# Minibinder variants against a DUF1877 family protein

The binder covered a largely helical surface of a DUF1877 family protein from Planctomycetia, where leucine, isoleucine and phenylalanine side chains lay among acidic residues. A structure prediction model produced all the structures and binding outcomes described here, and none was measured.

Target sequence: MSGGYISCGKFMGEDKSGSAISGVFTTLPECLPEEERESFILDVLDPLAEMLEETEDHFLIESDLAPRMLPQVETLYARYGEELGYPEPCDAPQLDEERGVNSLDAKWGEGIGWQYYCLHDLKIALQTSIETGDPVSISFD

Starting binder, 64 residues: LTPLEIEIINLKAFIQRHYNRQMAAKAKKKADPGDREARIQANVLEFIVRRFRLVLAVLLRRAQ

Computed backbone of the complex, before any changes:
Amino acid sequence: MSGGYISCGKFMGEDKSGSAISGVFTTLPECLPEEERESFILDVLDPLAEMLEETEDHFLIESDLAPRMLPQVETLYARYGEELGYPEPCDAPQLDEERGVNSLDAKWGEGIGWQYYCLHDLKIALQTSIETGDPVSISFD
Amino acid sequence: LTPLEIEIINLKAFIQRHYNRQMAAKAKKKADPGDREARIQANVLEFIVRRFRLVLAVLLRRAQ
């Protein structure tokens, strides 16, 4: 499996699809009001991609950014949760196959089940970052 | 050309270079599924390309 994982301090997320991670971060701006999307893309997402280009295997979300990002992650997680029936996160990817082509980005990545699974770990990691001051790490492995 | 138009041209070229690298990494992974470095690079480059396409969309909107 092509993969990555999300961690923060003592929290270590389970293996994720790399395409699903990319899908989450591509989709997050859509959870914002239209007038806030441009600044989120430029001020929040751009620095993460620059770090990834430099390190070639990971990026960090600093703890002072976590409060800005967590609401969007919670919104998208709840949206997918309502659609999927709030499954156990690790079981959500198989629902994409069972439910058919109801994914938001089936042609470019994993379905919403995979993204829901990613969002679960990202939500916990961001909450942990707010509590401890540790950065959230997204690593491709 | 305006500074914004120059930035758009440069960003398009940057995205194209990274996309070509992404496709090369995917081809290496297909030829050798055990090539961990190619797998990591394919995923990394996918993130970078998709993210910078969002930036390009922002710049194109500003140029209108």
């Amino acid at each position: 499996m092509s993969g990555g994982y999300i961690s923060c301090g003592k929290f270590m997320g389970e293996d994720k699809s790399g395409s699903a991670i990319s899908g989450v971060f591509t989709t997050l701006p859509e959870c914002l009001p239209e007038e806030e999307r441009e600044s989120f893309i430029l001020d929040v997402l751009d620095p993460l991609a620059e770090m990834l280009e430099e390190t070639e295997d990971h990026f960090l979300i600093e703890s002072d950014l976590a409060p800005r990002m967590l609401p969007q992650v919670e919104t998208l997680y709840a949206r997918y949760g309502e659609e999927l029936g709030y499954p156990e996160p690790c079981d959500a990817p198989q629902l994409d196959e069972e439910r058919g082509v109801n994914s938001l980005d089936a042609k470019w990545g994993e379905g919403i089940g995979w993204q829901y699974y990613c969002l679960h770990d990202l939500k916990i990691a961001l909450q942990t970052s707010i509590e401890t001051g540790d950065p959230v790490s997204i690593s491709f492995d | 050309l305006t500074p914004l138009e120059i930035e758009i041209i440069n960003l398009k070229a940057f995205i194209q270079r990274h996309y070509n690298r992404q496709m090369a990494a995917k081809a290496k992974k297909k030829a050798d599924p055990g090539d961990r470095e190619a797998r990591i690079q394919a995923n990394v480059l996918e993130f970078i390309v998709r993210r910078f396409r969002l930036v390009l969309a922002v710049l194109l909107r500003r140029a209108q």

The binder's second helix ran along this surface from target D141 to target E38, while its first helix reached target E53. Each variant was built on and compared with the reference, the best design up to that point. All mutations were in the binder, in helix 2 unless noted.

Variant 1. V44I enlarged a valine that rested against target L52, E56 and F140. The variant was predicted to bind more loosely and was dropped. The isoleucine kept the first two partners but lost target F140, suggesting that the extra methyl group fitted poorly.

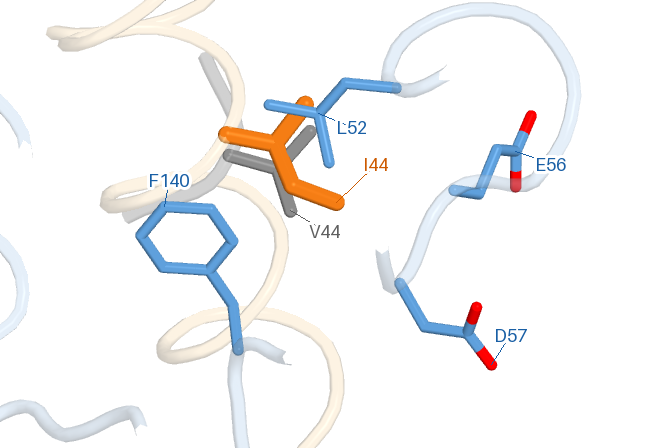
V44I beside target L52, E56, D57 and F140, with the old side chain gray, the new one orange and target residues blue. The close-ups each come from a single predicted structure, whose polar contacts are dashed; the description keeps to bonds found in a majority of the models.

Variant 2. E46K+L54I reversed the charge of a glutamate hydrogen-bonded to target S19 and reshaped a leucine lying against target T26 and I41. Modelled engagement was severely impaired, and the pair was discarded. No reliable binding geometry emerged, so the contacts could not explain the loss.

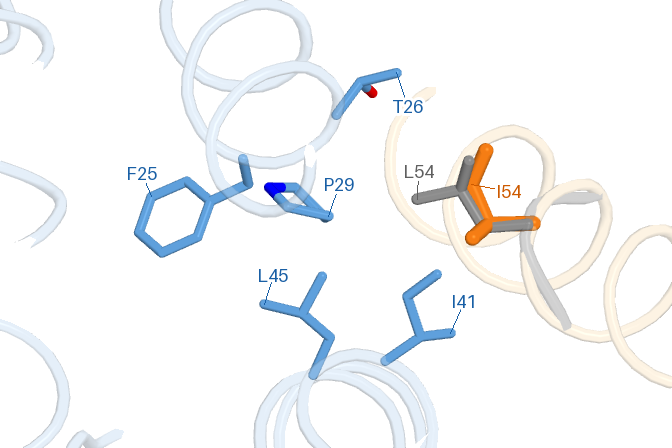
L54I, overlaid on the earlier design's pose, near target F25, T26, I41 and L45.

Variant 3. I40L+F47T changed an isoleucine touching target D57, F140 and D141, and a phenylalanine seated among target S22, F25, A49, L52, F59 and F140. The variant showed greatly reduced predicted binding and was dropped. The model could not place it with confidence. Losing the ring from a hydrophobic pocket was the likelier cause, although neither mutation was tested alone.

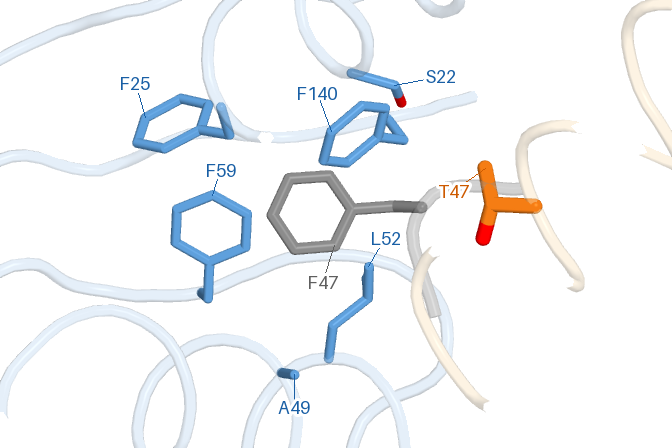
F47T among target F25, A49, L52, F59 and F140.

Variant 4. L54V shortened the leucine that met target T26 and I41. Binding was predicted to be much looser, so the leucine stayed. The binder's placement became uncertain. Valine is shorter and less favorable in a helix, and either property could have mattered.

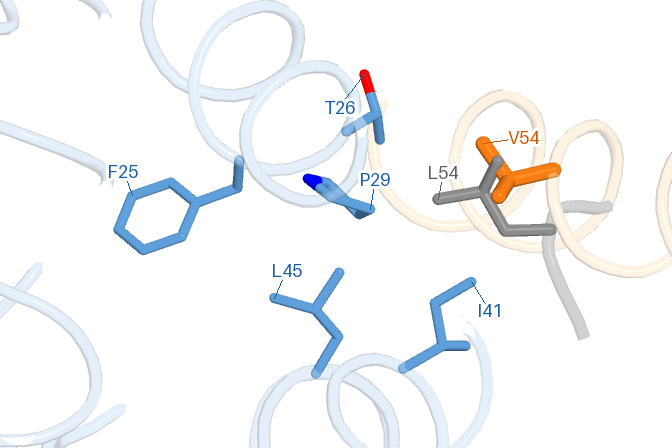
L54V facing target T26, P29, I41 and L45.

Variant 5. L54Y put an aromatic ring at the same site against target T26 and I41. Computed engagement was heavily impaired, and the reference stood. Again there was no dependable complex to inspect. With both a smaller and a larger residue disfavored, the site appeared to need leucine's particular shape.

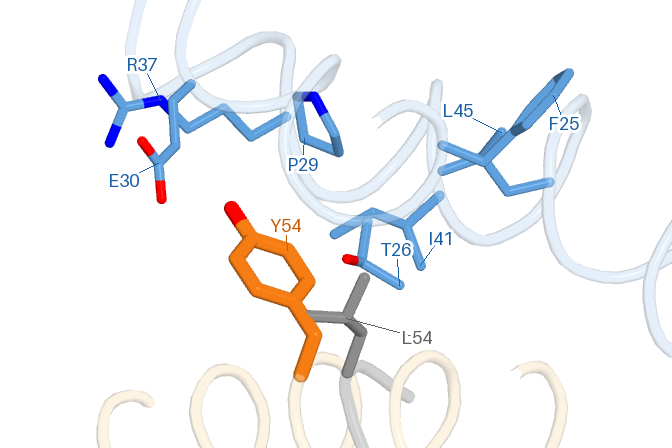
L54Y near target T26, P29, E30, R37 and I41.

Variant 6. F14Y+K29F altered helix 1, where binder F14 only grazed target E53 and binder K29 had no lasting target contact. The variant showed greatly improved predicted binding and became the reference. The tyrosine hydrogen-bonded to target E53, and the new phenylalanine met target M1, as did binder R39 and A42. Binder N43 also bonded to the backbone of target S2, although contacts with target F140 and D141 were trimmed. A donor for the carboxylate, nonpolar cover for the methionine, or both could explain the gain.

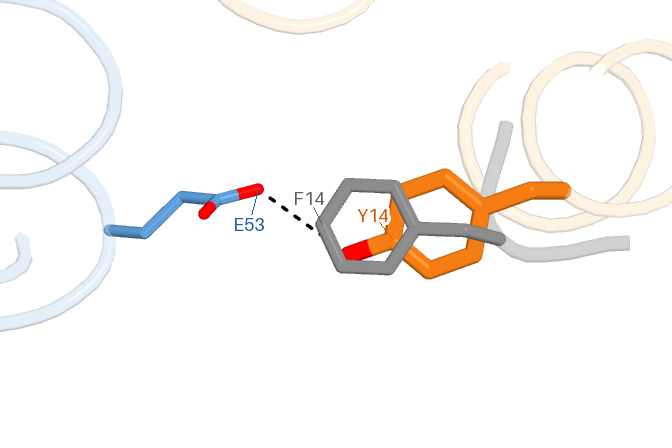
F14Y beside target E53.

Variant 7. E46S+L54V shortened both the glutamate bonded to target S19 and the leucine against target T26 and I41. The variant was predicted to bind far more loosely and was discarded. Its position on the target was unresolved. L54V had been very costly alone and was probably sufficient here, leaving the serine's effect unknown.

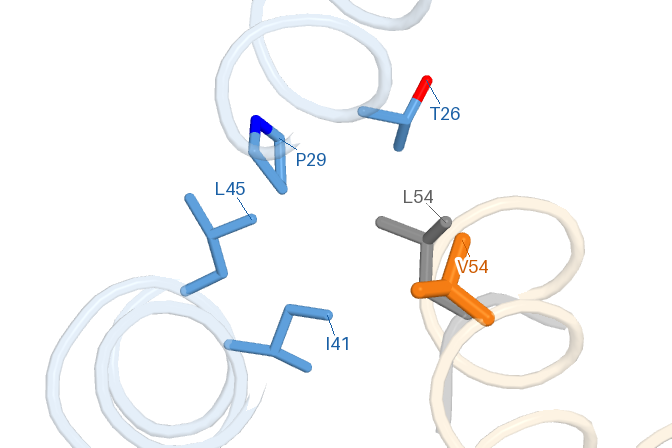
L54V alongside target T26, P29, I41 and L45.

Variant 8. R39F+I40Q replaced an arginine touching target M1 and G3, and the isoleucine against target D57, F140 and D141. Predicted engagement was strongly impaired, and neither mutation was kept. The phenylalanine spread over target M1, S2, G3 and W108, while the glutamine traded packing against target F140 for a hydrogen bond to its backbone. Binder R36 also lost its salt bridge to target D141. Reduced nonpolar contact at binder position 40 may have outweighed the additions, but the two effects were not separated.

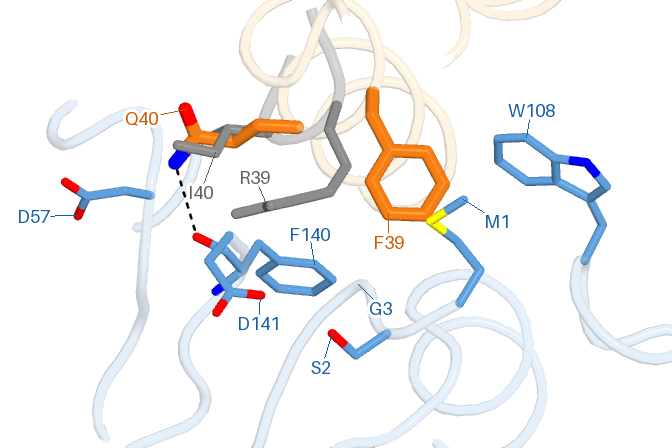
R39F+I40Q near target M1, W108, F140 and D141.

Variant 9. A42Y+R50Q changed an alanine next to target M1 and an arginine lying against target S22. The variant showed reduced binding in the model and was dropped. The tyrosine still touched target M1, the glutamine met target W108 instead, and binder E46 lost its hold on target S19. Loosened contact along that target helix was a plausible cause.

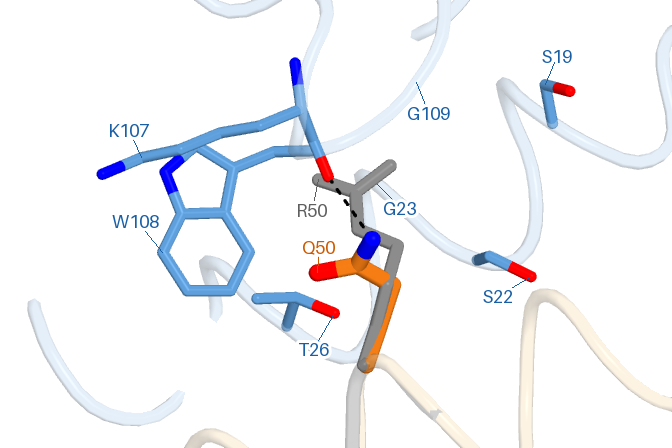
R50Q near target S19, S22, T26 and W108.

Variant 10. I40R introduced a positive charge where isoleucine touched target D57, F140 and D141. The variant was predicted to bind about as tightly as the reference, which was retained. Arginine kept these partners and added a hydrogen bond to the backbone of target E56. Its long aliphatic stem probably stood in for isoleucine.

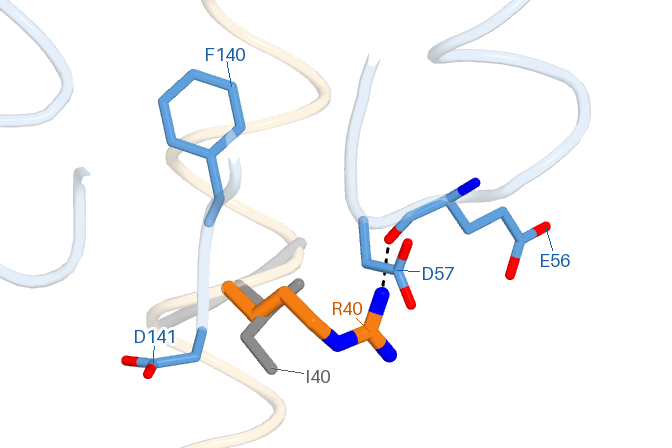
I40R beside target E56, D57, F140 and D141.

Variant 11. R51V removed an arginine that lay against target A49 and formed a salt bridge with target D46. Modelled engagement was enhanced, and the mutation joined the reference. Valine nestled against target L45 and A49, while binder Y14 and H18 gained contacts with target E53 and binder R39 bonded to the backbone of target D141. Compact nonpolar packing apparently served better than a salt bridge, which carries the cost of desolvating charges and ordering a flexible side chain.

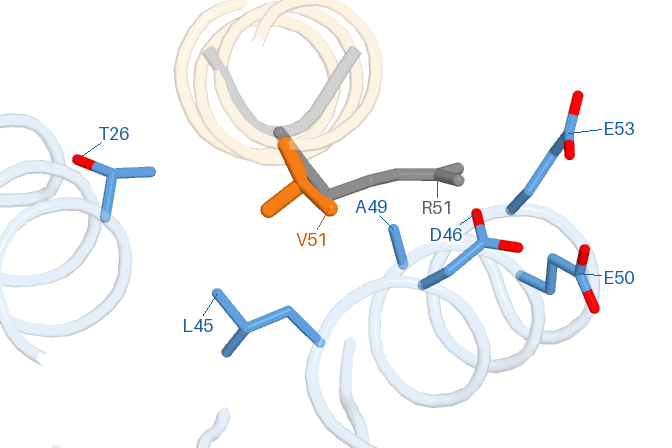
R51V facing target L45, D46 and A49.

Variant 12. F47S+I48M replaced the phenylalanine in the pocket around target F25, F59 and F140, and an isoleucine against target L52 and E53. The variant showed sharply reduced predicted binding and was discarded. No trustworthy bound arrangement was found. As in variant 3, a small polar residue probably left the pocket unfilled, though the methionine may have contributed.

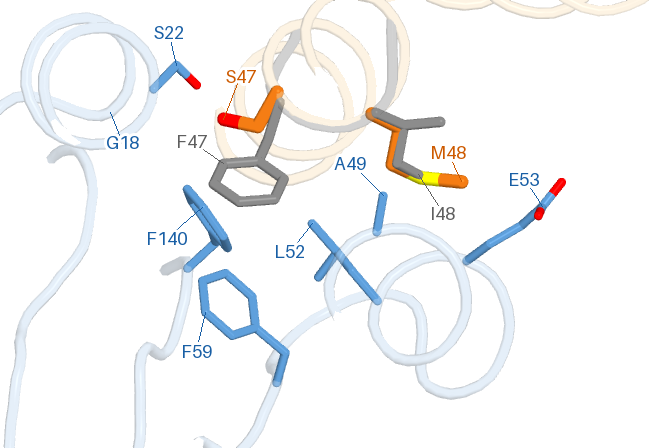
F47S+I48M, overlaid on the earlier design's pose, among target S22, L52, E53, F59 and F140.

Variant 13. R39K exchanged the arginine hydrogen-bonded to the backbone of target D141 for another basic residue. Binding was predicted to be about as tight as before, and the reference stood. Lysine made the same bond, suggesting that the guanidinium group was dispensable.

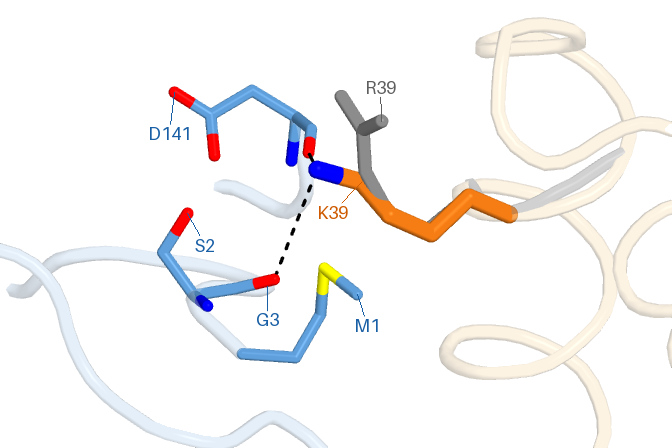
R39K near target M1, S2, G3 and D141.

Variant 14. R36K+E37D changed an arginine salt-bridged to target D141 and a glutamate with no persistent target contact. Computed engagement was essentially preserved, and the pair was not adopted. Neither new residue held a steady contact with the target, so the bridge probably contributed little.

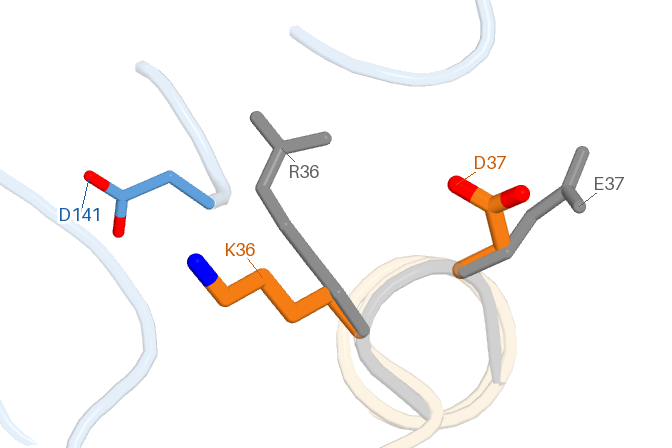
R36K+E37D shown with target D141.

Variant 15. R39L+F52L replaced the arginine bonded to the backbone of target D141 and a phenylalanine that brushed target D46, A49 and E53. The variant showed roughly unchanged predicted binding and was not carried forward. Binder L39 only skimmed target S2, and binder L52 did likewise with target D46. Both positions appeared peripheral.

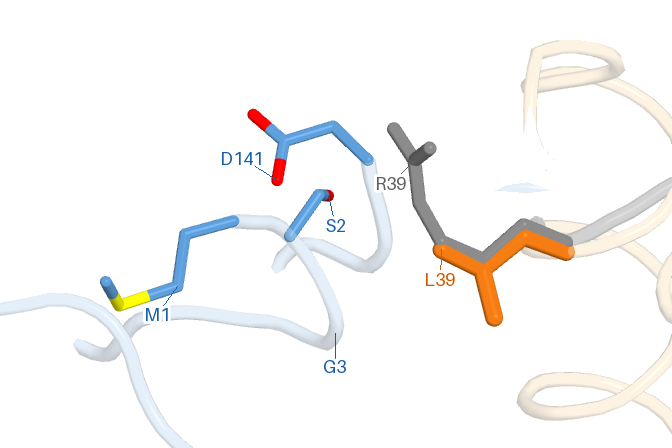
R39L near target M1, S2, G3 and D141.

Variant 16. I40R+V58I altered the isoleucine against target F140 and D141, and a valine against target E38, I41 and L42. Predicted affinity was close to that of the reference, which remained in place. The arginine again reached target D57 and the backbone of target E56, while the new isoleucine kept the valine's partners. Both sites seemed to have room for a larger residue.

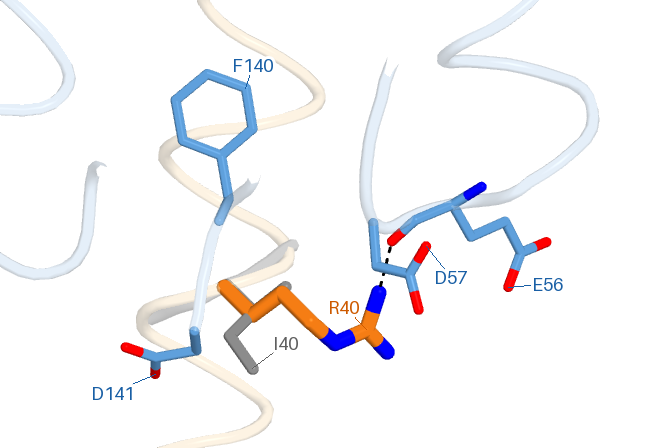
I40R among target E56, D57, F140 and D141.

Variant 17. V51I added a methyl group to the valine against target L45 and A49. Modelled engagement was about the same, so valine stayed. Isoleucine covered the same residues, suggesting that either aliphatic side chain suited the patch. A new salt bridge between binder R50 and target E110 brought no evident benefit.

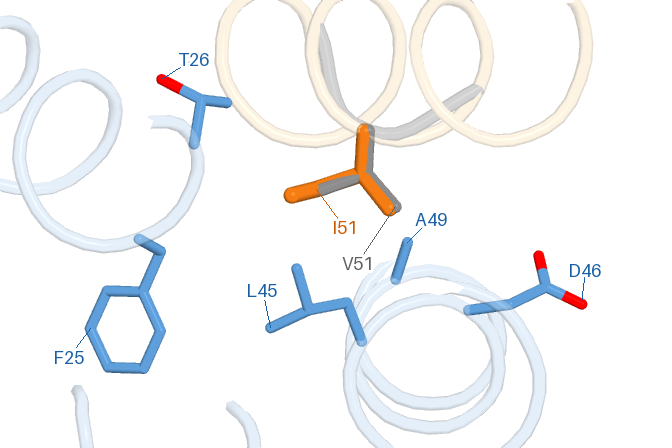
V51I near target T26, L45, D46 and A49.

The best design overall was variant 11, carrying F14Y+K29F+R51V. It was predicted to bind much more tightly than the starting binder, with a confidently modelled interface.

Final sequence: LTPLEIEIINLKAYIQRHYNRQMAAKAKFKADPGDREARIQANVLEFIVRVFRLVLAVLLRRAQ

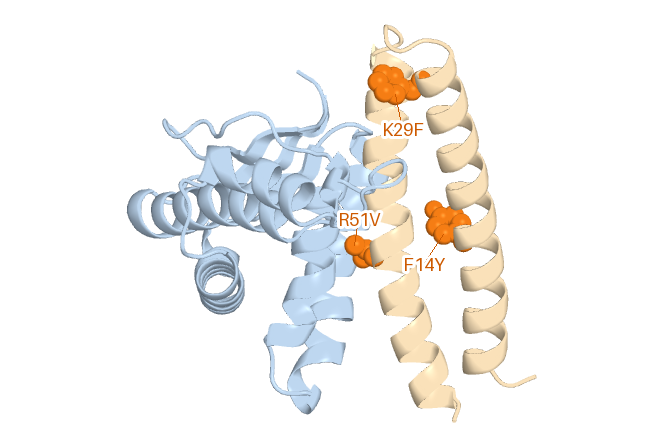
The final complex, with the target pale blue, the binder pale orange and the side chains of F14Y+K29F+R51V as orange spheres.

The predictions favored a binder helix with a closely fitted hydrophobic face: F47 in the pocket around target F25, F59 and F140, L54 against target T26 and I41, and valine over isoleucine at binder position 44. At binder position 51, valine or isoleucine was preferred to arginine, despite the neighboring target D46. In helix 1, Y14 and F29 were favored as a pair, although only the tyrosine, bonded to target E53, kept a steady contact in the final model.

Binder positions 36, 37, 39, 40, 52 and 58 tolerated some substitutions, and extra polar contacts around target D141 added little predicted affinity. The models disfavored valine or tyrosine at binder position 54, both pairs that put a small polar residue at position 47, and the combinations E46K+L54I, R39F+I40Q and A42Y+R50Q.